The target is a DUF2750 domain-containing protein from Exiguobacterium, possibly a single domain of it: MFGLSAETDNGWAYAPSIIETTDVLLFFSTPEGALACKAEEWEDYHLIELPLDLFVAGWLPNMADDGLLCGLDWSSDLKGMEYDPETVLETIEEAN

The starting binder is a nanobody (VHH) of 112 residues: EVQLVESGGGLVQAGGSLRLSCVASGITSSLNQIAWYRQPPGNERDWVATILGGRRLYADSVKGRFTVSRDNAKNTLYLQMNSLEPEDTATYYCWDYTTNIWGQGTLVTVSS

Predicted complex (target, then binder):
């Protein structure tokens, strides 16, 4: 799992939700997909490879607690589906 | 090459507090790839807390009691542990998950 990150607070690449008054944190299955979104406000962000264990145990439960949404494999124009973190967690657990 | 050195462990009474430090050296100028784990006696290592993308993330068992923080100038990740319980007894480790390097660990013992 990949993403773009800066060294600042709230430095994980995100977009405002079009559904709710919250943020959508962005995650990618490939480094190429993440780097394709690296432009403008995210040009100085770094590619981070995130172990699946930290995504499943760390990000998803904490995002659910904080009311954040998950964007998976968004296009380079920053369009894609917004998922509840609990739904993503259930999908990963069913596939295993 | 990456080296991680944990410190701050010790013996503390239940309800007490400790602050652990993880000093990173080598090419890890950002602490975005380092997580806290712990290994209770006779058990496997469990994730505790990390900072990812500037967000502080916690395992449910420690949320509200532990605080992870960092000082990038010192290449140090901290774990402030409050309201300690005997179940928190473990060796606490830093893990750099991109290089798969673990620190030596620091022992925390919480007495009832």

Residues are numbered sequentially along each chain, without an antibody numbering scheme. Every structure and binding outcome described here is computed, and none is measured.

The site combines a helical surface, including target L54, W59, N62 and D65, with neighboring strands and a loop running from A6 to W12. The binder's CDR2 reaches both helix and loop, while Y97 of CDR3 lies against target P51 and L54. From the framework, W47 rests on target L54, A57 and G58, and K63 forms a salt bridge with target D65.

Each candidate is made from, and compared with, the best design so far, called the template. Mutations always refer to the binder.

## Candidate 1: G53Y/Y97H

G53 in CDR2 hydrogen-bonds, backbone to backbone, with target G11 and W12. Y97 in CDR3 lies against target P51 and L54.

With G53Y/Y97H, predicted binding weakens sharply, and the template stays. No reliable complex emerges. A tyrosine might crowd the close backbone pairing, and histidine might suit a nonpolar patch poorly, but this candidate cannot separate the two effects.

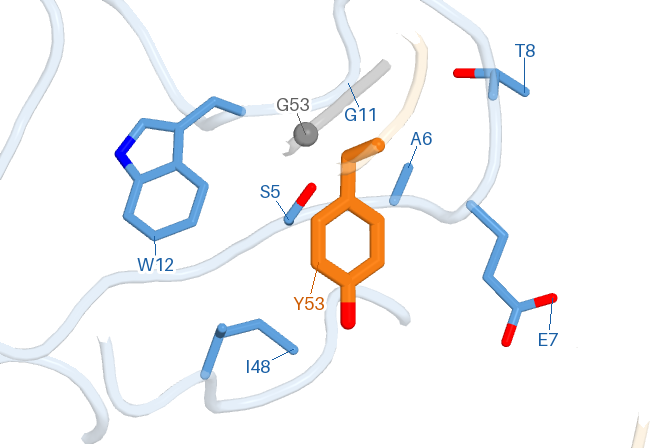
G53Y near target S5, G11 and W12, with the old side chain in gray, the new one in orange and target residues in blue. The close-ups each come from a single predicted structure, whose polar contacts are dashed; the discussion ignores those that don't recur across predictions.

## Candidate 2: Y97H

Here only the CDR3 tyrosine that covers target P51 and L54 changes.

Y97H likely disfavors complex formation and is set aside. The binder's placement is again uncertain. Histidine is smaller and more polar than tyrosine, so it probably covers proline and leucine less well. The setback is milder than in candidate 1, suggesting that G53Y adds a penalty of its own.

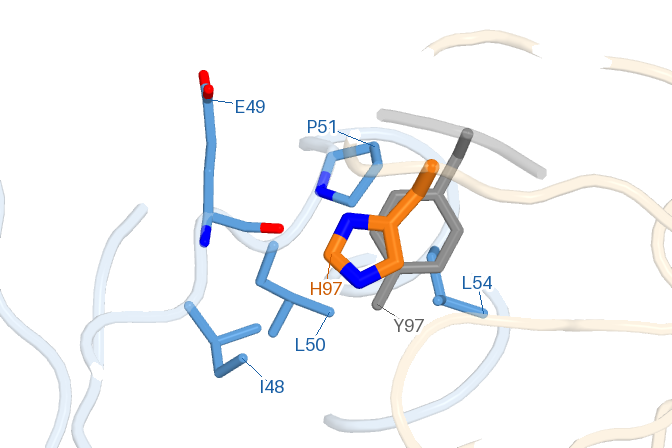
Y97H beside target I48, P51 and L54.

## Candidate 3: L57T

L57 in CDR2 rests against W59 and N62 on the target's helical surface.

The likely effect of L57T is that binding gets much weaker, so leucine stays. The prediction settles on no dependable arrangement. Threonine is shorter, branches near the backbone and carries a hydroxyl, so it plausibly loses the reach and nonpolar surface needed to cover the tryptophan.

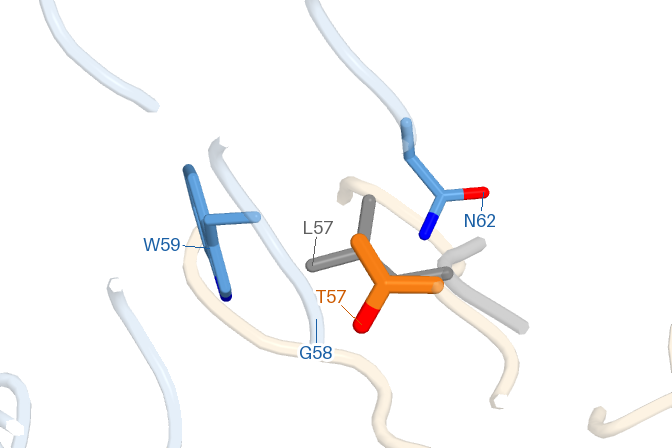
L57T beside target G58, W59 and N62.

## Candidate 4: S30H/N32K

Both positions lie in CDR1. S30 grazes target E7, and N32 makes only light contact with target S5, A6 and E7.

S30H/N32K seems to hurt predicted binding and is not kept. A lysine near a glutamate might offer a salt bridge, but no trustworthy complex appears in which to look for one. Both new side chains are larger and may fit poorly, though the slight original contacts explain little.

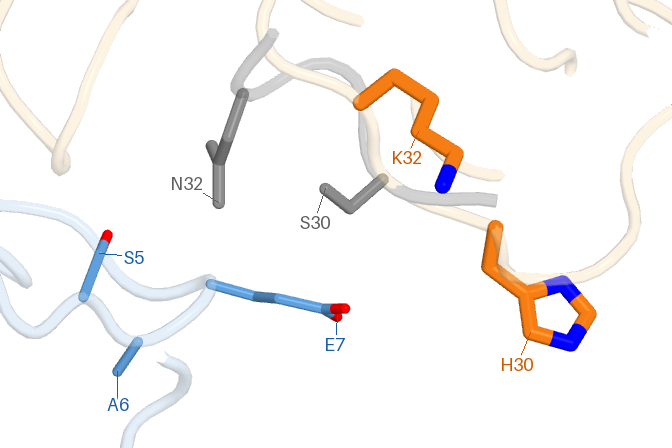
N32K and S30H laid onto the template's pose near target S5, A6 and E7.

## Candidate 5: G54R/R55L

In CDR2, G54 skims the target loop from T8 to G11, while R55 leans on target L25 and W59.

If G54R/R55L is made, the binder is expected to bind worse, so the template is unchanged. The model cannot place this variant with confidence. Arginine may be too bulky for the glycine's position beside the loop, although the loss of R55's contacts could also contribute.

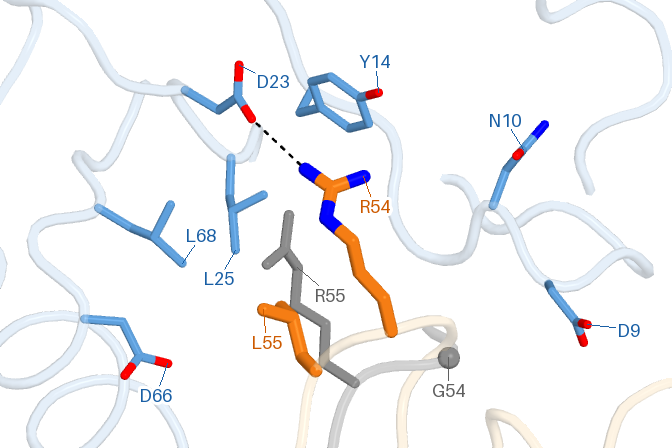
R55L and G54R near target D9, N10, L25 and L68.

## Candidate 6: S30H/G54Y

These mutations enlarge two small residues at the edge of contact: S30 beside target E7, and G54 beside target T8 to G11.

Bearing S30H/G54Y, the binder is predicted to bind less strongly, and both mutations are dropped. Its orientation is unresolved. Each position has featured in an earlier setback, always with a partner, so either may be responsible. Light contact evidently need not mean spare room.

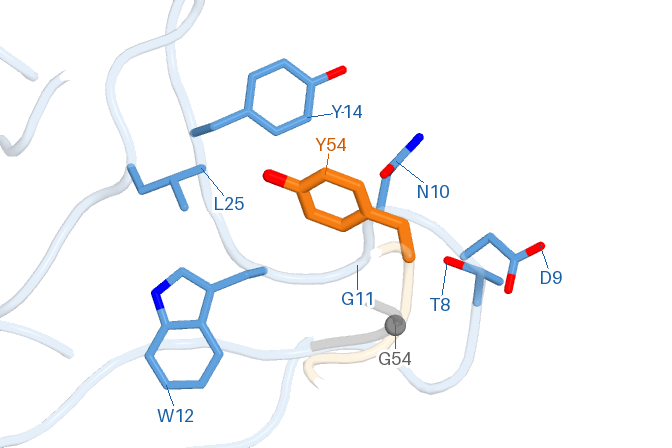
G54Y laid onto the template's pose near target T8, D9, N10 and G11.

## Candidate 7: N32D/R56I

N32 in CDR1 brushes target S5, A6 and E7, and R56 in CDR2 only just reaches target N62.

With N32D/R56I, computed binding weakens, and the starting design remains the template. No credible complex is obtained, and the marginal contacts of the old residues do not explain why. Together the mutations make the binder more negative, which might matter against an acidic target.

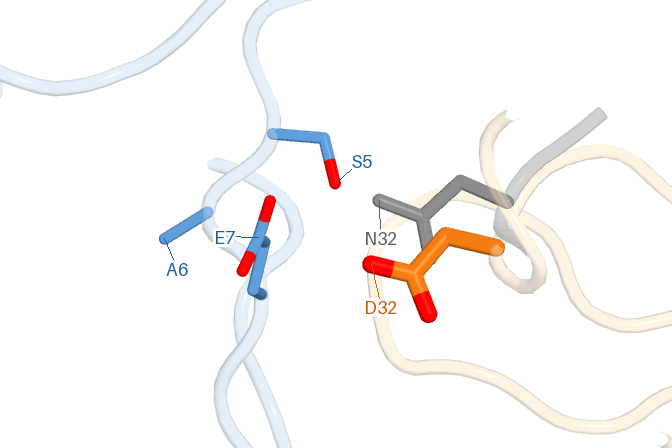
N32D laid onto the template's pose near target S5, A6 and E7.

## Candidate 8: N32D/R55H

N32D, at the light contact with target S5 to E7, is now paired with a mutation of R55, which lies on target L25 and W59.

N32D/R55H likely favors complex formation, and it becomes the template. D32 hydrogen-bonds to target S5, while H55 keeps the contact with W59 and gives up L25. Elsewhere, binder L31 gains a backbone hydrogen bond to target E7, binder R70 settles against E7, and binder L52 meets target W12.

Aspartate is a good hydrogen-bond acceptor for serine, and a compact histidine may let CDR2 sit closer. Neither mutation can claim the gain alone. The different result of candidate 7 shows how much the partner of N32D matters.

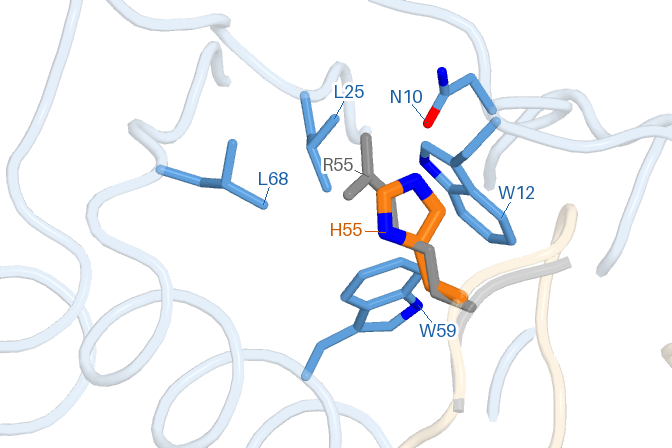
R55H among target W12, L25, W59 and L68.

## Candidate 9: Y97F

In the current template, Y97 of CDR3 touches target I48, L50, P51 and L54. The mutation removes only its hydroxyl.

The likely effect of Y97F is that binding gets stronger, and it is carried forward. F97 stays on target I48, P51 and L54 but no longer touches L50, so added contacts do not explain the gain. More probably, this hydrocarbon patch prefers a ring without a polar group that must shed water. That reading also fits the setback with histidine.

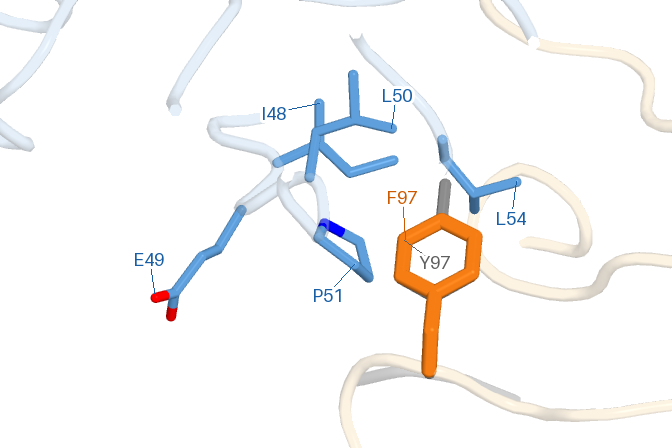
Y97F against target I48, L50, P51 and L54.

## Candidate 10: H55N/Y58S

In CDR2, H55 lies on target W59, and Y58 makes a backbone hydrogen bond with target N62.

H55N/Y58S appears to hurt binding in the prediction and is discarded. N55 still touches W59, but S58 loses the hydrogen bond and scarcely reaches N62. A new contact between binder D32 and target H46 does not compensate. The tyrosine may help hold its backbone in place, or asparagine may cover tryptophan less well than a ring does.

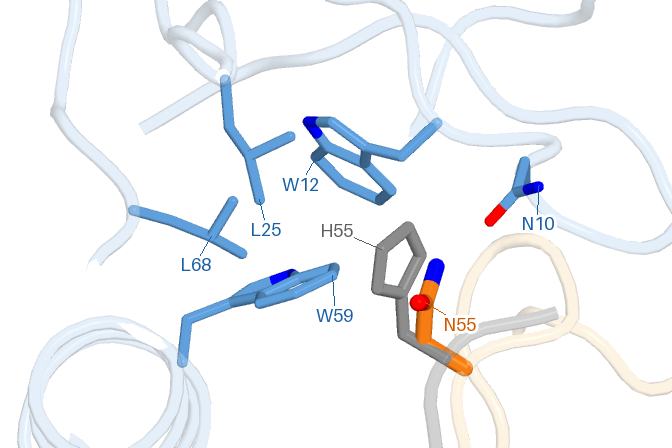
H55N among target W12, L25, W59 and L68.

## Candidate 11: Q33F/G53E

Q33 in CDR1 has no lasting contact with the target. G53 in CDR2 pairs its backbone with that of target G11.

If Q33F/G53E is made, the binder is expected to bind far worse, so the template holds. No convincing complex forms in the model. Glutamate would bring bulk and negative charge to a close approach against an acidic loop. That is a plausible cause, although Q33F could also disturb the binder's own loops.

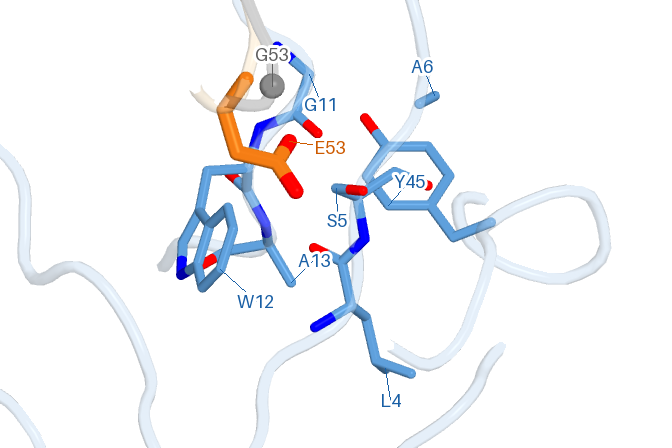
G53E laid onto the template's pose near target S5, A6, G11 and W12.

## Candidate 12: L57M

The CDR2 leucine on target W59 and N62 is exchanged for a longer, unbranched nonpolar residue.

Bearing L57M, the binder binds less strongly in the model, and leucine is retained. M57 keeps both contacts and also reaches target G58, so touching more residues is no guarantee of improvement. Methionine's flexibility may cost more on binding than the added contact repays. Taken with the larger loss from threonine, this suggests that both nonpolar character and shape matter here.

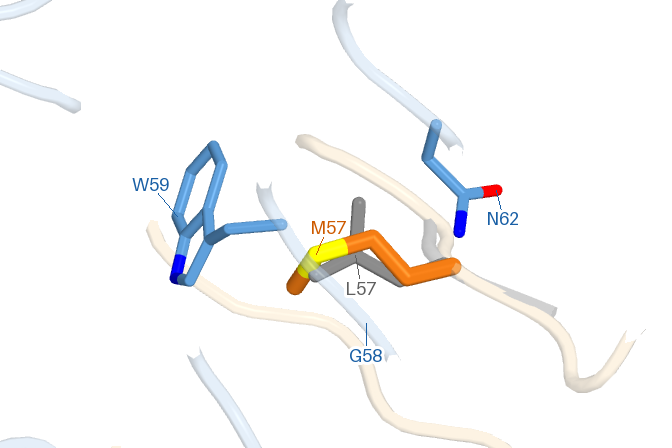
L57M beside target G58, W59 and N62.

## Candidate 13: S29N/L31A

In CDR1, S29 makes no persistent contact with the target, while L31 has a backbone hydrogen bond with target E7.

With S29N/L31A, predicted binding improves, and this becomes the template. N29 forms a backbone hydrogen bond with target H46. A31 keeps the bond to E7 and now also nestles against that residue. Binder S30 comes to rest on H46, and binder D32 no longer sits close to the like charge of E7.

CDR1 seems to settle into a better fit, perhaps helped by the smaller alanine, but the two mutations share the credit.

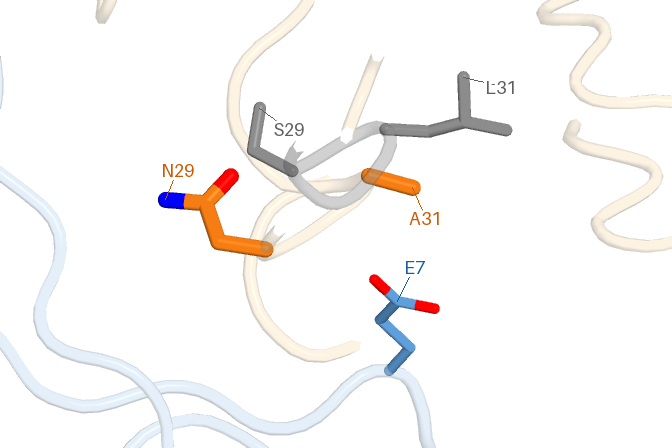
L31A and S29N with target E7.

## Candidate 14: G53K/Y58F

Both CDR2 residues make backbone hydrogen bonds, G53 with target G11 and Y58 with target N62.

G53K/Y58F likely disfavors complex formation by a wide margin and is not adopted. The binding geometry cannot be assigned reliably. Y58F removes only a hydroxyl, whereas G53K adds an entire long side chain, making it the likelier cause. Similar setbacks with lysine and glutamate point toward size more than charge.

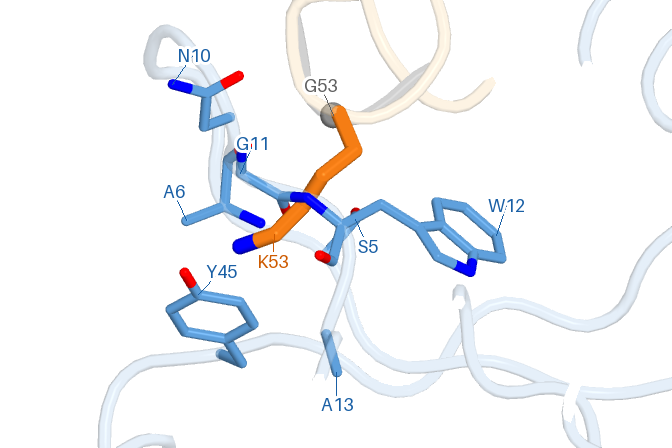
G53K laid onto the template's pose near target S5, N10, G11 and W12.

## Candidate 15: G53S/W95A

G53 is bonded to the backbone of target G11, and W95 in CDR3 sits on target P51.

The likely effect of G53S/W95A is that binding gets much weaker, and the template stands. S53 keeps the backbone bond, adds a hydrogen bond to target S5 and touches G11 and W12. A95, however, loses steady contact with the target. Binder Y37 loses its hydrogen bond to target D53, and binder S30 shifts from target H46 to E7, which again lies near the like charge of binder D32.

Since serine appears to be accommodated, removal of the large tryptophan may account for much of the loss, though neither mutation is tested alone.

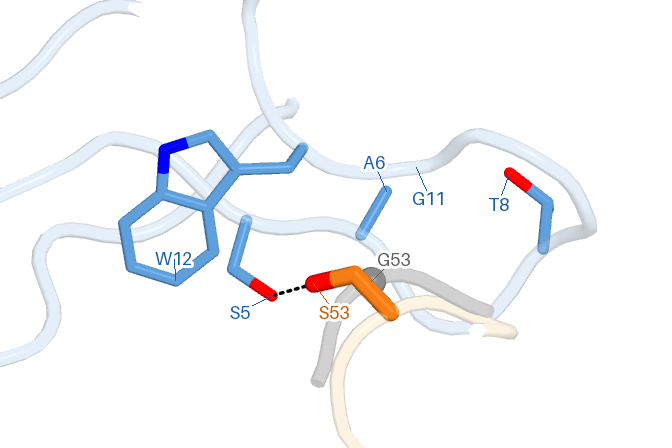
G53S near target S5, G11 and W12.

## Candidate 16: G54H

In the current template, G54 of CDR2 forms a backbone-to-backbone hydrogen bond with target T8.

G54H seems to hurt predicted binding severely, so glycine stays. The model finds no secure placement. This mutation stands alone, which ties the loss to position 54. Glycine probably allows a close approach or a backbone turn that larger residues cannot, consistent with the arginine and tyrosine candidates.

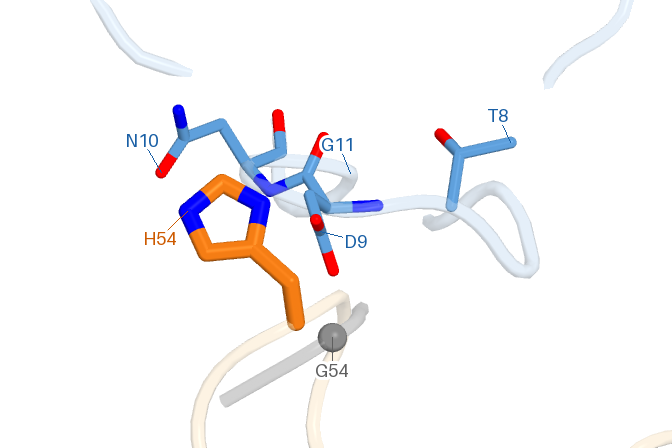
G54H laid onto the template's pose near target T8, D9, N10 and G11.

## Candidate 17: A31K/G53I

A31 in CDR1 lies against target E7 and hydrogen-bonds to it through the backbone. G53 in CDR2 pairs with target G11.

If A31K/G53I is made, the binder is predicted to bind far worse, and both mutations are left behind. No well-defined complex results, so there is no evidence of a lysine salt bridge to E7. Branched isoleucine probably crowds the loop, as suspected for other large residues at 53, but A31K may contribute.

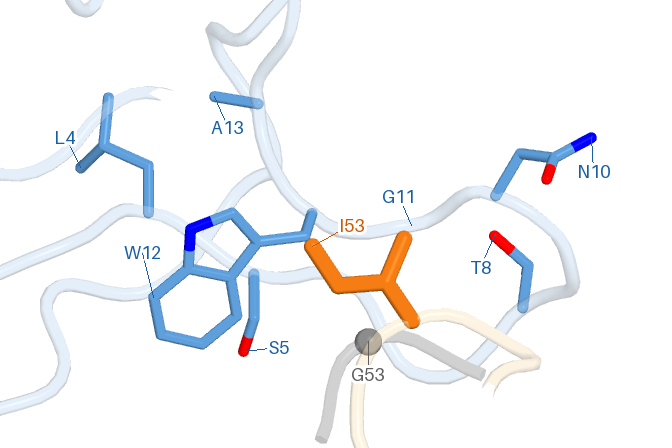
G53I laid onto the template's pose near target S5, T8, G11 and W12.

## What the target asks of a binder

The best design is candidate 13, which carries S29N/L31A/N32D/R55H/Y97F. Its modelled interface is confident, and its predicted binding is far better than that of the starting design.

Its sequence is: EVQLVESGGGLVQAGGSLRLSCVASGITNSADQIAWYRQPPGNERDWVATILGGHRLYADSVKGRFTVSRDNAKNTLYLQMNSLEPEDTATYYCWDFTTNIWGQGTLVTVSS

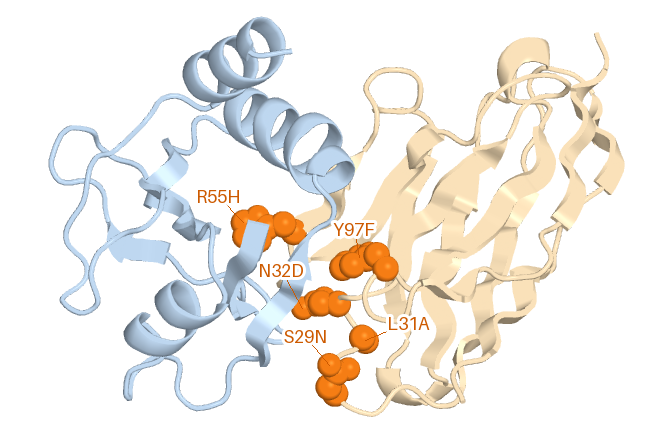
The final complex, with the target in pale blue, the binder in pale orange and side chains that differ from the start as orange spheres.

The predictions favor nonpolar cover for the target's hydrophobic surface. Binder position 97 does best with phenylalanine on target I48, P51 and L54, ahead of the more polar tyrosine and histidine. Position 57 prefers leucine on target W59 to methionine or, especially, threonine. Binder W95 on target P51 is probably worth keeping, as are H55 on target W59 and Y58 at target N62, though the evidence for these comes from paired mutations.

Against the target's A6 to W12 loop, the predictions favor a close backbone approach. Binder G53 and G54 pair with target G11 and T8, and bulky side chains are best avoided at both. The evidence is direct at 54 and rests on paired mutations at 53, where serine may fit. In CDR1, the favored combination is compact and mostly polar, with N29, S30, A31 and D32 engaging target H46, E7 and S5. No candidate that adds lysine or arginine near this acidic loop improves predicted binding.

Binder A35, W47 and L52 add nonpolar contacts, while Y37 and K63 meet target D53 and D65. These positions are never mutated, so their importance is inferred from the modelled structure alone.